The target is polyketide cyclase from Nitrosopumilus cobalaminigenes.

Target sequence: MKSFYLCRHSMLDRNDLFEISTNVDNFHNVMPNYFKSMDVIEDNTSEKIVLEKISFLGKTLDVKTKHIVLPPNLHGVFILSGPLSGTSFIENYESDDMGTKIIIQVSLQINGFLKFVPLIEKLISKKMNNVMNEFIISAESFSQRHLFYKS

Starting minibinder: EDIFDFDDDDDDDGGNSKGLSKMLYAILYELLIILKILRKNSAGSSPKTKKELDKLIDKAENLLDKGDVDEESVEEIAFQLMTQ

In silico complex, binder last:
Amino acid sequence: MKSFYLCRHSMLDRNDLFEISTNVDNFHNVMPNYFKSMDVIEDNTSEKIVLEKISFLGKTLDVKTKHIVLPPNLHGVFILSGPLSGTSFIENYESDDMGTKIIIQVSLQINGFLKFVPLIEKLISKKMNNVMNEFIISAESFSQRHLFYKS
Amino acid sequence: EDIFDFDDDDDDDGGNSKGLSKMLYAILYELLIILKILRKNSAGSSPKTKKELDKLIDKAENLLDKGDVDEESVEEIAFQLMTQ
Repeated sequence: MKSFYLCRHSMLDRNDLFEISTNVDNFHNVMPNYFKSMDVIEDNTSEKIVLEKISFLGKTLDVKTKHIVLPPNLHGVFILSGPLSGTSFIENYESDDMGTKIIIQVSLQINGFLKFVPLIEKLISKKMNNVMNEFIISAESFSQRHLFYKS
Repeated sequence: EDIFDFDDDDDDDGGNSKGLSKMLYAILYELLIILKILRKNSAGSSPKTKKELDKLIDKAENLLDKGDVDEESVEEIAFQLMTQ
């Protein structure tokens, strides 16, 4: 298991960004290139179990995840099945003077034959950084369209 | 300083393609080694599995021989290995 951080900044208000990130039912519309579908199969007060079709290493993979949402700022995502089972993302959304700072602690667990490939964690981290960049772009674009239609 | 430095100020618009190419080449080489080991130890596997391993080995060898290793091809081979 290898841990690393994904860190980004967005101009969006923290509550707006947090809502976009944690609205599981809509997230495939926010990031359709990476999250093909999101099917909530268990829904408790602060916890959801989701069947996801995600893009992983350029292909689609079916995974089961647990989402724990602690408003206003904490979102935990836990991979429960597949080759990355045991991987977690602890997402912290903090307001600052310029918008929102996003810090995600990734605890990466690779199972199966890929665990024997040196540098595979760097490739996976690169892909996760690309997903993070796309999320910031998509979230800011969504917010601009919403504000435009309101005005 | 390390064998592979993936963190060299790489912007998403392709700032350091030389470092990425070296990483992809190293990953592909290791994938090929693992595929060959799996193929050699596949005596109890179905003919379909053996054929799929041979196809992946051929693809990896062709990419390494040509020397122009693209990210999508490496990812495809890694994904297929992951699903074995």

All structures and outcomes here come from computation, not from an assay.

## Step 1: positions 4 and 30

Binder F4 has no steady target contact, while E30 rests against target P118. Are F to W at position 4 and E to Y at position 30 tolerated? Yes, with predicted affinity about unchanged, so the starting design stays. W4 finds no partner, and Y30 touches target V117 as well as P118, to no evident benefit.

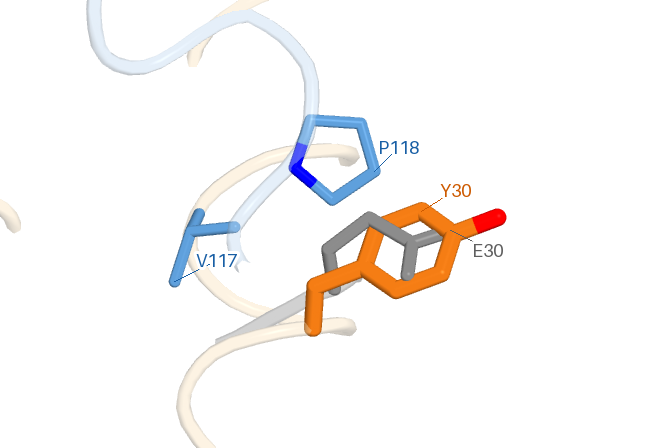
E to Y at position 30 beside target V117 and P118, with the old side chain gray, the new one orange and the target blue. Only one of the repeated predictions is pictured each time, with dashes for its possible hydrogen bonds; some don't hold up in repeat predictions, and the text doesn't count them.

## Step 2: positions 23 and 82

Binder M23 lies against target K122 and L123, and M82 nestles among target F56, L61, P83 and L114. Do M to Q at position 23 and M to Y at position 82 strengthen the hold? No, predicted binding gets far weaker, and no reliable pose emerges. Both substitutions bring polar groups to largely greasy surfaces, so either could be responsible.

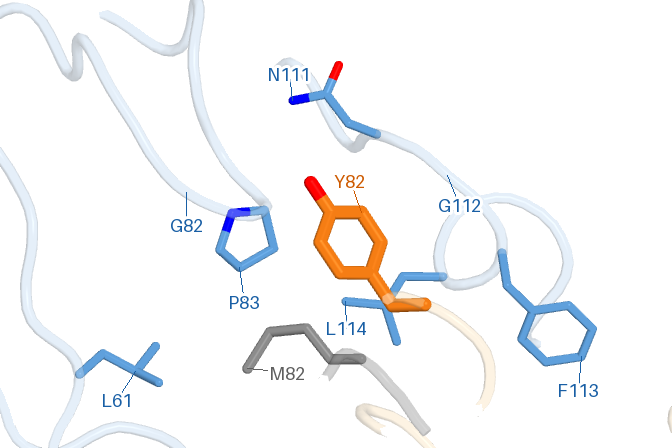
M to Y at position 82, near target L61, P83, F113 and L114.

## Step 3: positions 23 and 27

In the binder's second helix, M23 meets target K122 and L123, and I27 meets target L119 and L123. How is binding affected by M to T at position 23 and I to P at position 27? Very negatively, in the prediction, leaving the binder's placement uncertain. Proline probably disrupts the helix, though the shorter threonine may also contribute.

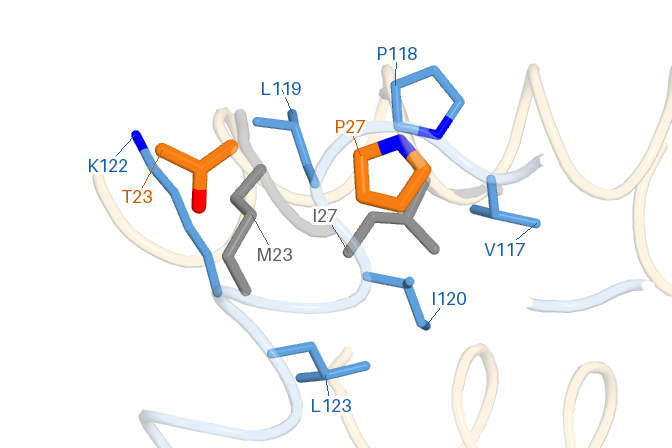
M to T at position 23 and I to P at position 27, overlaid on the earlier pose by target L119, K122 and L123.

## Step 4: position 78

A78, in the binder's fourth helix, only grazes target L57 and L114. Does the variant with A to L at position 78 hold on more tightly? Seemingly not; its predicted grip loosens, with no dependable pose. Light contact need not mean spare room, and leucine may crowd the site.

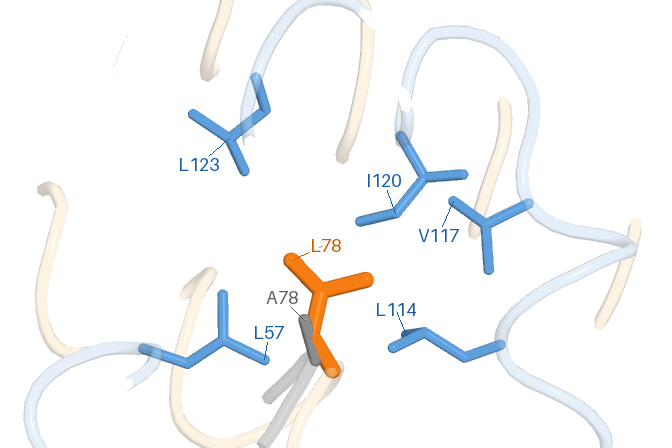
A to L at position 78, near target L57, L114 and I120.

## Step 5: positions 23 and 81

Binder M23 touches target K122 and L123, while L81 leans on target F113. Are M to I at position 23 and L to Y at position 81 tolerated? No, much of the predicted affinity is lost, and the docking is unclear. Branched isoleucine may fit less readily than flexible methionine, or tyrosine may be too bulky.

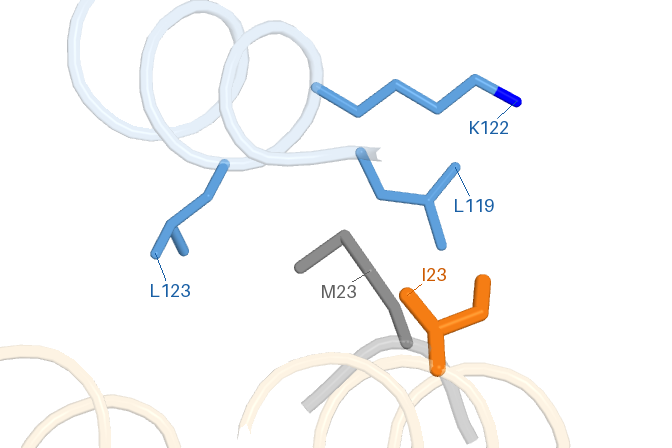
M to I at position 23, overlaid on the earlier pose by target L119, K122 and L123.

## Step 6: positions 12 and 38

Binder loop residue D12 has no lasting target contact, whereas L38 touches target F113. Do D to Y at position 12 and L to M at position 38 strengthen binding? No, it is predicted to weaken. Leucine may suit F113 better, but without a trustworthy pose the cause stays open.

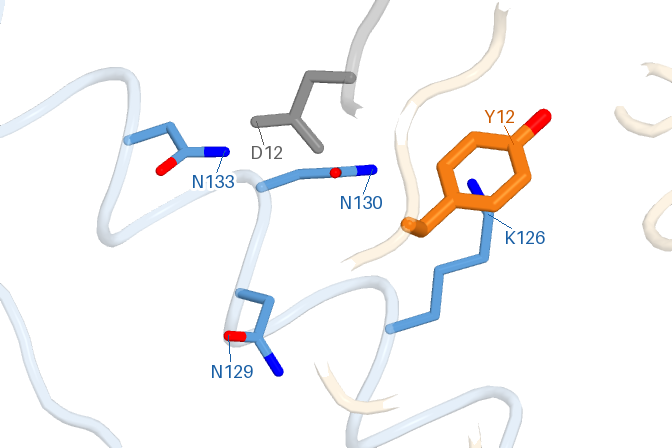
D to Y at position 12, overlaid on the earlier pose near target K126, N129, N130 and N133.

## Step 7: position 78

Binder A78 brushes target L57 and L114. How is binding affected by A to Y at position 78? It is predicted to suffer badly, and the binder cannot be placed reliably. Tyrosine costs more than the smaller leucine, which supports the idea of a cramped site.

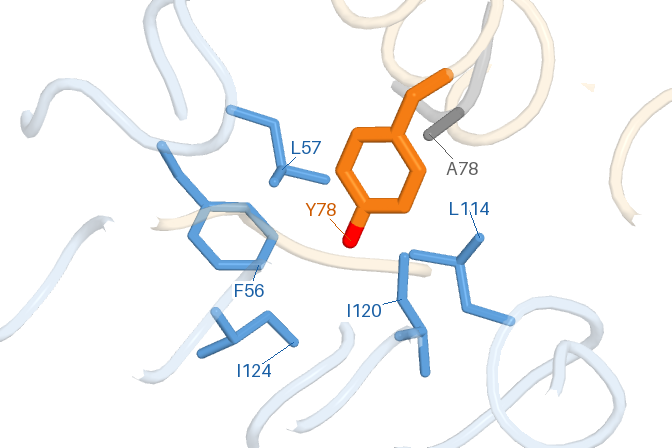
A to Y at position 78, overlaid on the earlier pose among target F56, L57 and L114.

## Step 8: positions 23 and 78

Binder M23 contacts target K122 and L123, and A78 skims target L57 and L114. Does the variant with M to Y at position 23 and A to I at position 78 grip more tightly? Seemingly not; its modelled hold loosens and its pose is doubtful. Added bulk at either position could keep the surfaces apart.

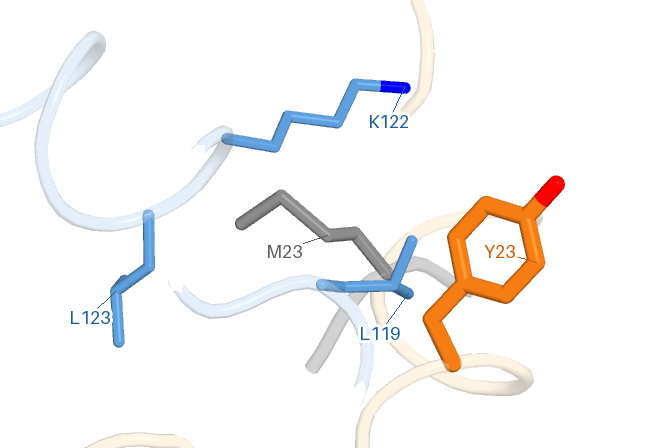
M to Y at position 23, beside target L119, K122 and L123.

## Step 9: positions 71 and 78

Binder E71 forms salt bridges with target K126 and K127, while A78 just reaches target L57 and L114. Are E to F at position 71 and A to V at position 78 tolerated? No, predicted affinity falls sharply, with no convincing pose. Phenylalanine cannot form those salt bridges, and valine may add crowding.

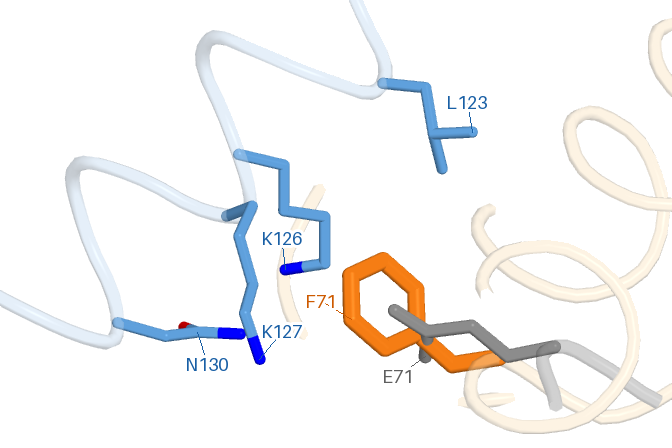
E to F at position 71, near target K126 and K127.

## Step 10: position 79

Binder F79 sits against target K59 and L61. Does F to L at position 79 strengthen the hold? No, computed binding gets weaker and the placement becomes uncertain. Leucine is also hydrophobic, so the ring's size or flat shape probably matters.

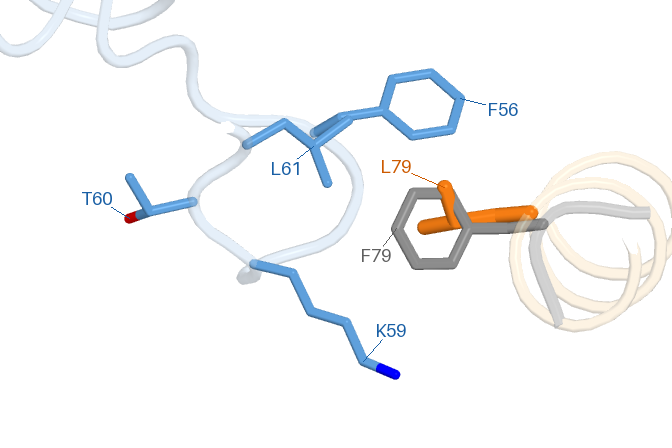
F to L at position 79, beside target F56, K59, T60 and L61.

## Step 11: position 20

L20, in the binder's second helix, rests on target K126. How is binding affected by L to F at position 20? Very positively, in the prediction, making this the best design so far. F20 touches target L123 as well as K126. Elsewhere, binder I27 gains target V117, and F79 gains target F56 and L57. The larger ring likely covers the leucine and the lysine's hydrocarbon stem, helping both helices settle.

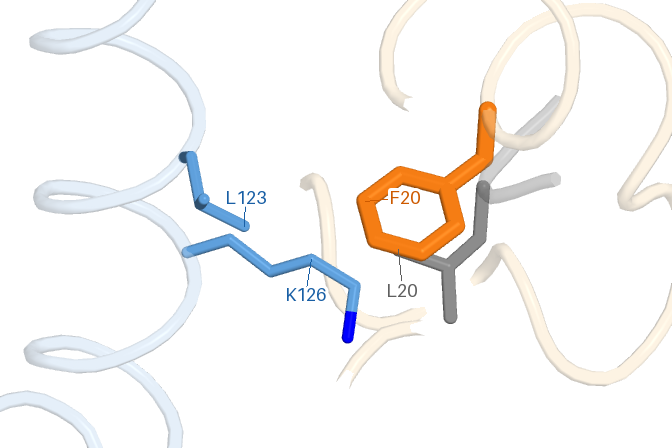
L to F at position 20, against target L123 and K126.

## Step 12: positions 11 and 79

With F20 carried forward, binder F79 contacts target F56, L57, K59, T60 and L61; binder loop residue D11 has no steady partner. Does the variant with D to E at position 11 and F to H at position 79 hold on more tightly? Seemingly not; its predicted grip loosens greatly, leaving no credible pose. Polar histidine on a largely hydrophobic patch is the likelier cause, though it is not tested alone.

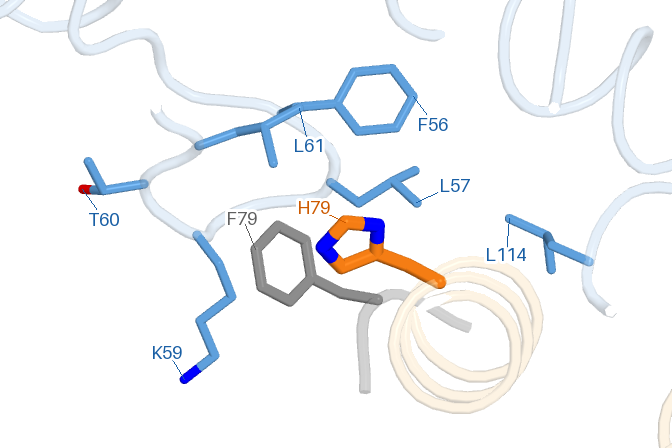
F to H at position 79, overlaid on the earlier pose by target F56, L57, K59 and L61.

## Step 13: positions 38 and 79

Binder L38 meets target F113, and F79 covers the target patch around L57 and K59. Are L to Y at position 38 and F to Y at position 79 tolerated? No, predicted affinity drops steeply. Y38 still touches F113, while Y79 hydrogen-bonds to the backbone of target T60 but packs only against K59. Binder M82 also loses target L61. New polar contacts apparently fail to repay the lost packing, though either tyrosine could be to blame.

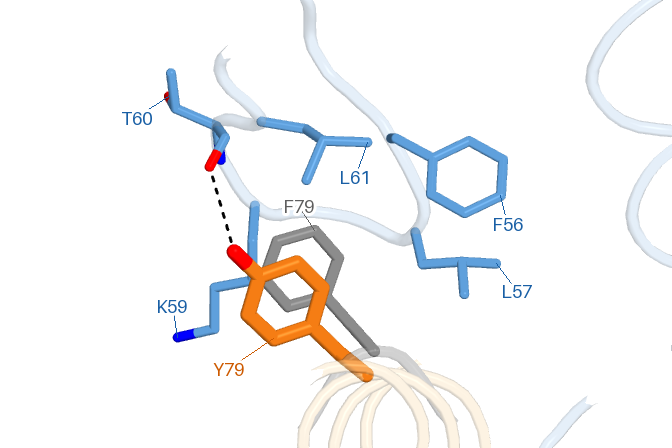
F to Y at position 79, near target L57, K59, T60 and L61.

## Step 14: positions 27 and 71

Binder I27 nestles among target V117, L119, I120 and L123, and E71 pairs with target K127. Do I to Y at position 27 and E to M at position 71 strengthen binding? No, it is predicted to be far weaker, with the pose unresolved. Tyrosine may overfill a snug site, and methionine cannot keep the salt bridge.

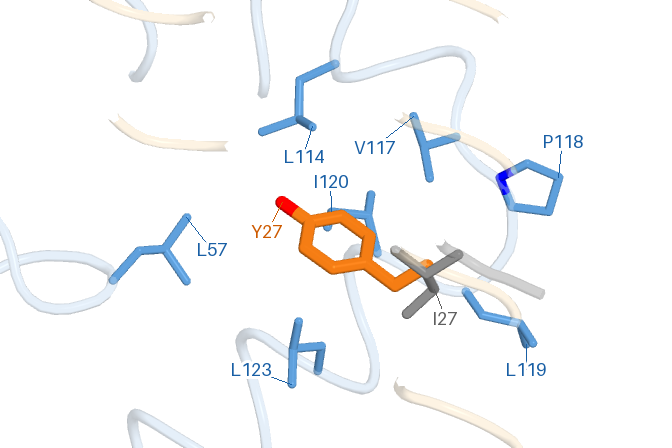
I to Y at position 27, overlaid on the earlier pose among target V117, L119, I120 and L123.

## Step 15: positions 34 and 75

Binder I34 touches target F116, while E75 lies against target L57 and K127, forming a salt bridge with the latter. How is binding affected by I to V at position 34 and E to D at position 75? Positively, in the prediction, and both join F20 in the best design so far.

V34 touches target F116 and V117, and D75 keeps L57 and the salt bridge. The pose shifts: binder E30 hydrogen-bonds to the backbone of target L119 and Q84 reaches target F113, although binder M23 and I27 lose some packing. Shorter side chains of similar chemistry may allow better seating, but neither substitution can be credited alone.

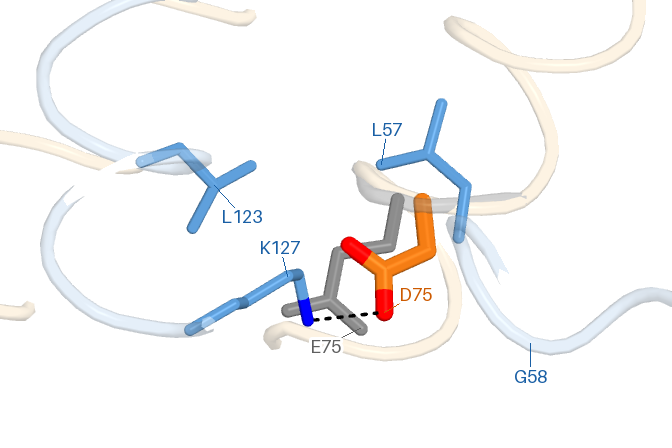
E to D at position 75, near target L57 and K127.

## Step 16: position 15

Binder loop residue G15 scarcely reaches target K126. Does the variant with G to E at position 15 hold on more tightly? Seemingly not; its predicted grip stays similar, and it is not kept. The pose shifts and binder E71 meets target L123, but E15 finds no steady partner, perhaps because the loop is mobile.

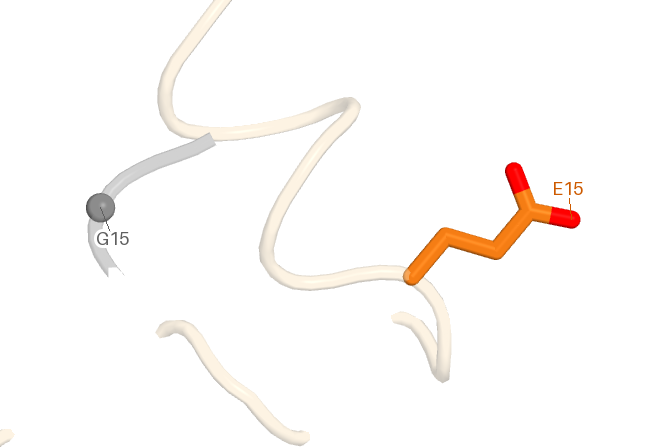
G to E at position 15, with the old binder overlaid on the new pose and no target residue close enough to draw.

## Step 17: positions 19 and 37

Neither G19 nor I37, in the binder's second helix, consistently touches the target. Are G to R at position 19 and I to F at position 37 tolerated? Yes, with predicted affinity essentially unchanged, though neither is carried forward. The new side chains also lack steady contacts, which probably explains the indifference.

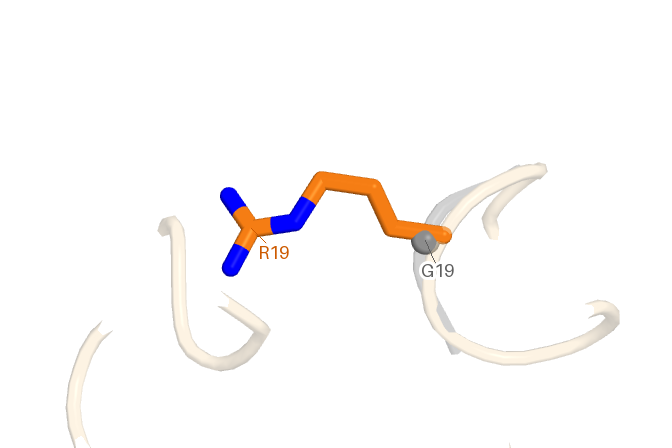
G to R at position 19, with no target residue near enough to show.

## Step 18: positions 24 and 30

Binder L24 grazes target L123, while E30 touches target P118 and L119 and hydrogen-bonds to the latter's backbone. Do L to Y at position 24 and E to W at position 30 strengthen the hold? No, modelled binding gets weaker. Y24 presses on L123 and hydrogen-bonds to target K127, but W30 keeps only P118. The pose shifts and binder F20 loses target L123, suggesting that Y24 may displace it, though W30 could also contribute.

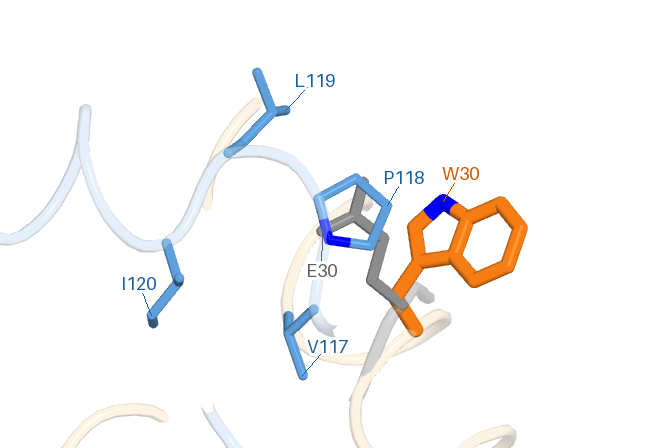
E to W at position 30, near target V117, P118 and L119.

## Step 19: position 30

Binder E30 rests on target P118 and L119, with a hydrogen bond to the L119 backbone. How is binding affected by E to G at position 30? It isn't, really, in the prediction, so E30 stays. G30 only brushes target V117 and P118, and binder M23 trades target L123 for L119. The lost hydrogen bond apparently contributes little overall.

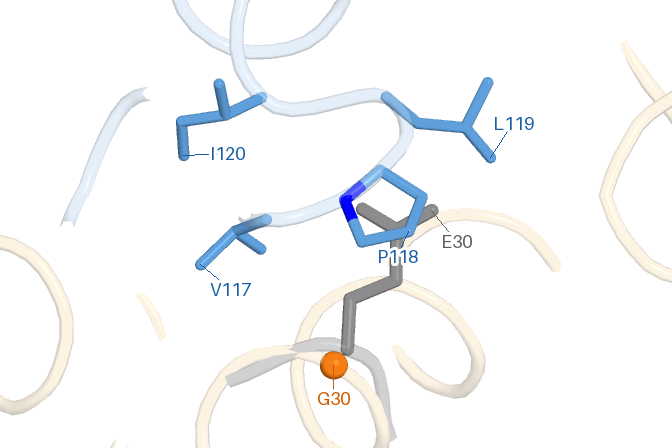
E to G at position 30, near target V117, P118 and L119.

## What the predictions favor

The best design overall carries L to F at position 20, I to V at position 34 and E to D at position 75, and is predicted to bind far better than the start.

Final sequence: EDIFDFDDDDDDDGGNSKGFSKMLYAILYELLIVLKILRKNSAGSSPKTKKELDKLIDKAENLLDKGDVDEESVDEIAFQLMTQ

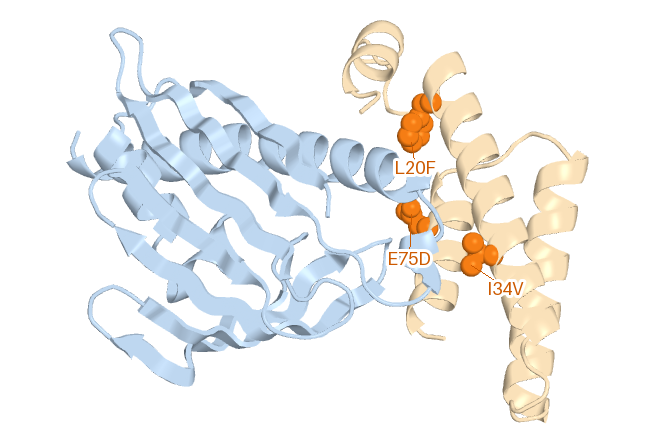
The final complex, with the target pale blue, the binder pale orange and the substituted side chains as orange spheres.

The predictions favor hydrophobic side chains along the binder's second and fourth helices. The clearest gain is F20, against target L123 and K126. Binder M23, I27, L31 and V34 continue along the target surface from L123 to F116, while binder L38 and L81 meet target F113. Position 79 does best with phenylalanine against target L57 and K59, and binder M82 fits among target F56, P83 and L114. Acidic side chains at binder positions 71 and 75 complement target K127.

The predictions argue against enlarging binder A78 or replacing F79. Paired substitutions also suggest, less conclusively, keeping M23 and the charge at position 71, and avoiding proline or tyrosine at position 27. Substitutions away from the interface bring no evident gain, and an added hydrogen bond seems a poor trade for lost hydrophobic packing.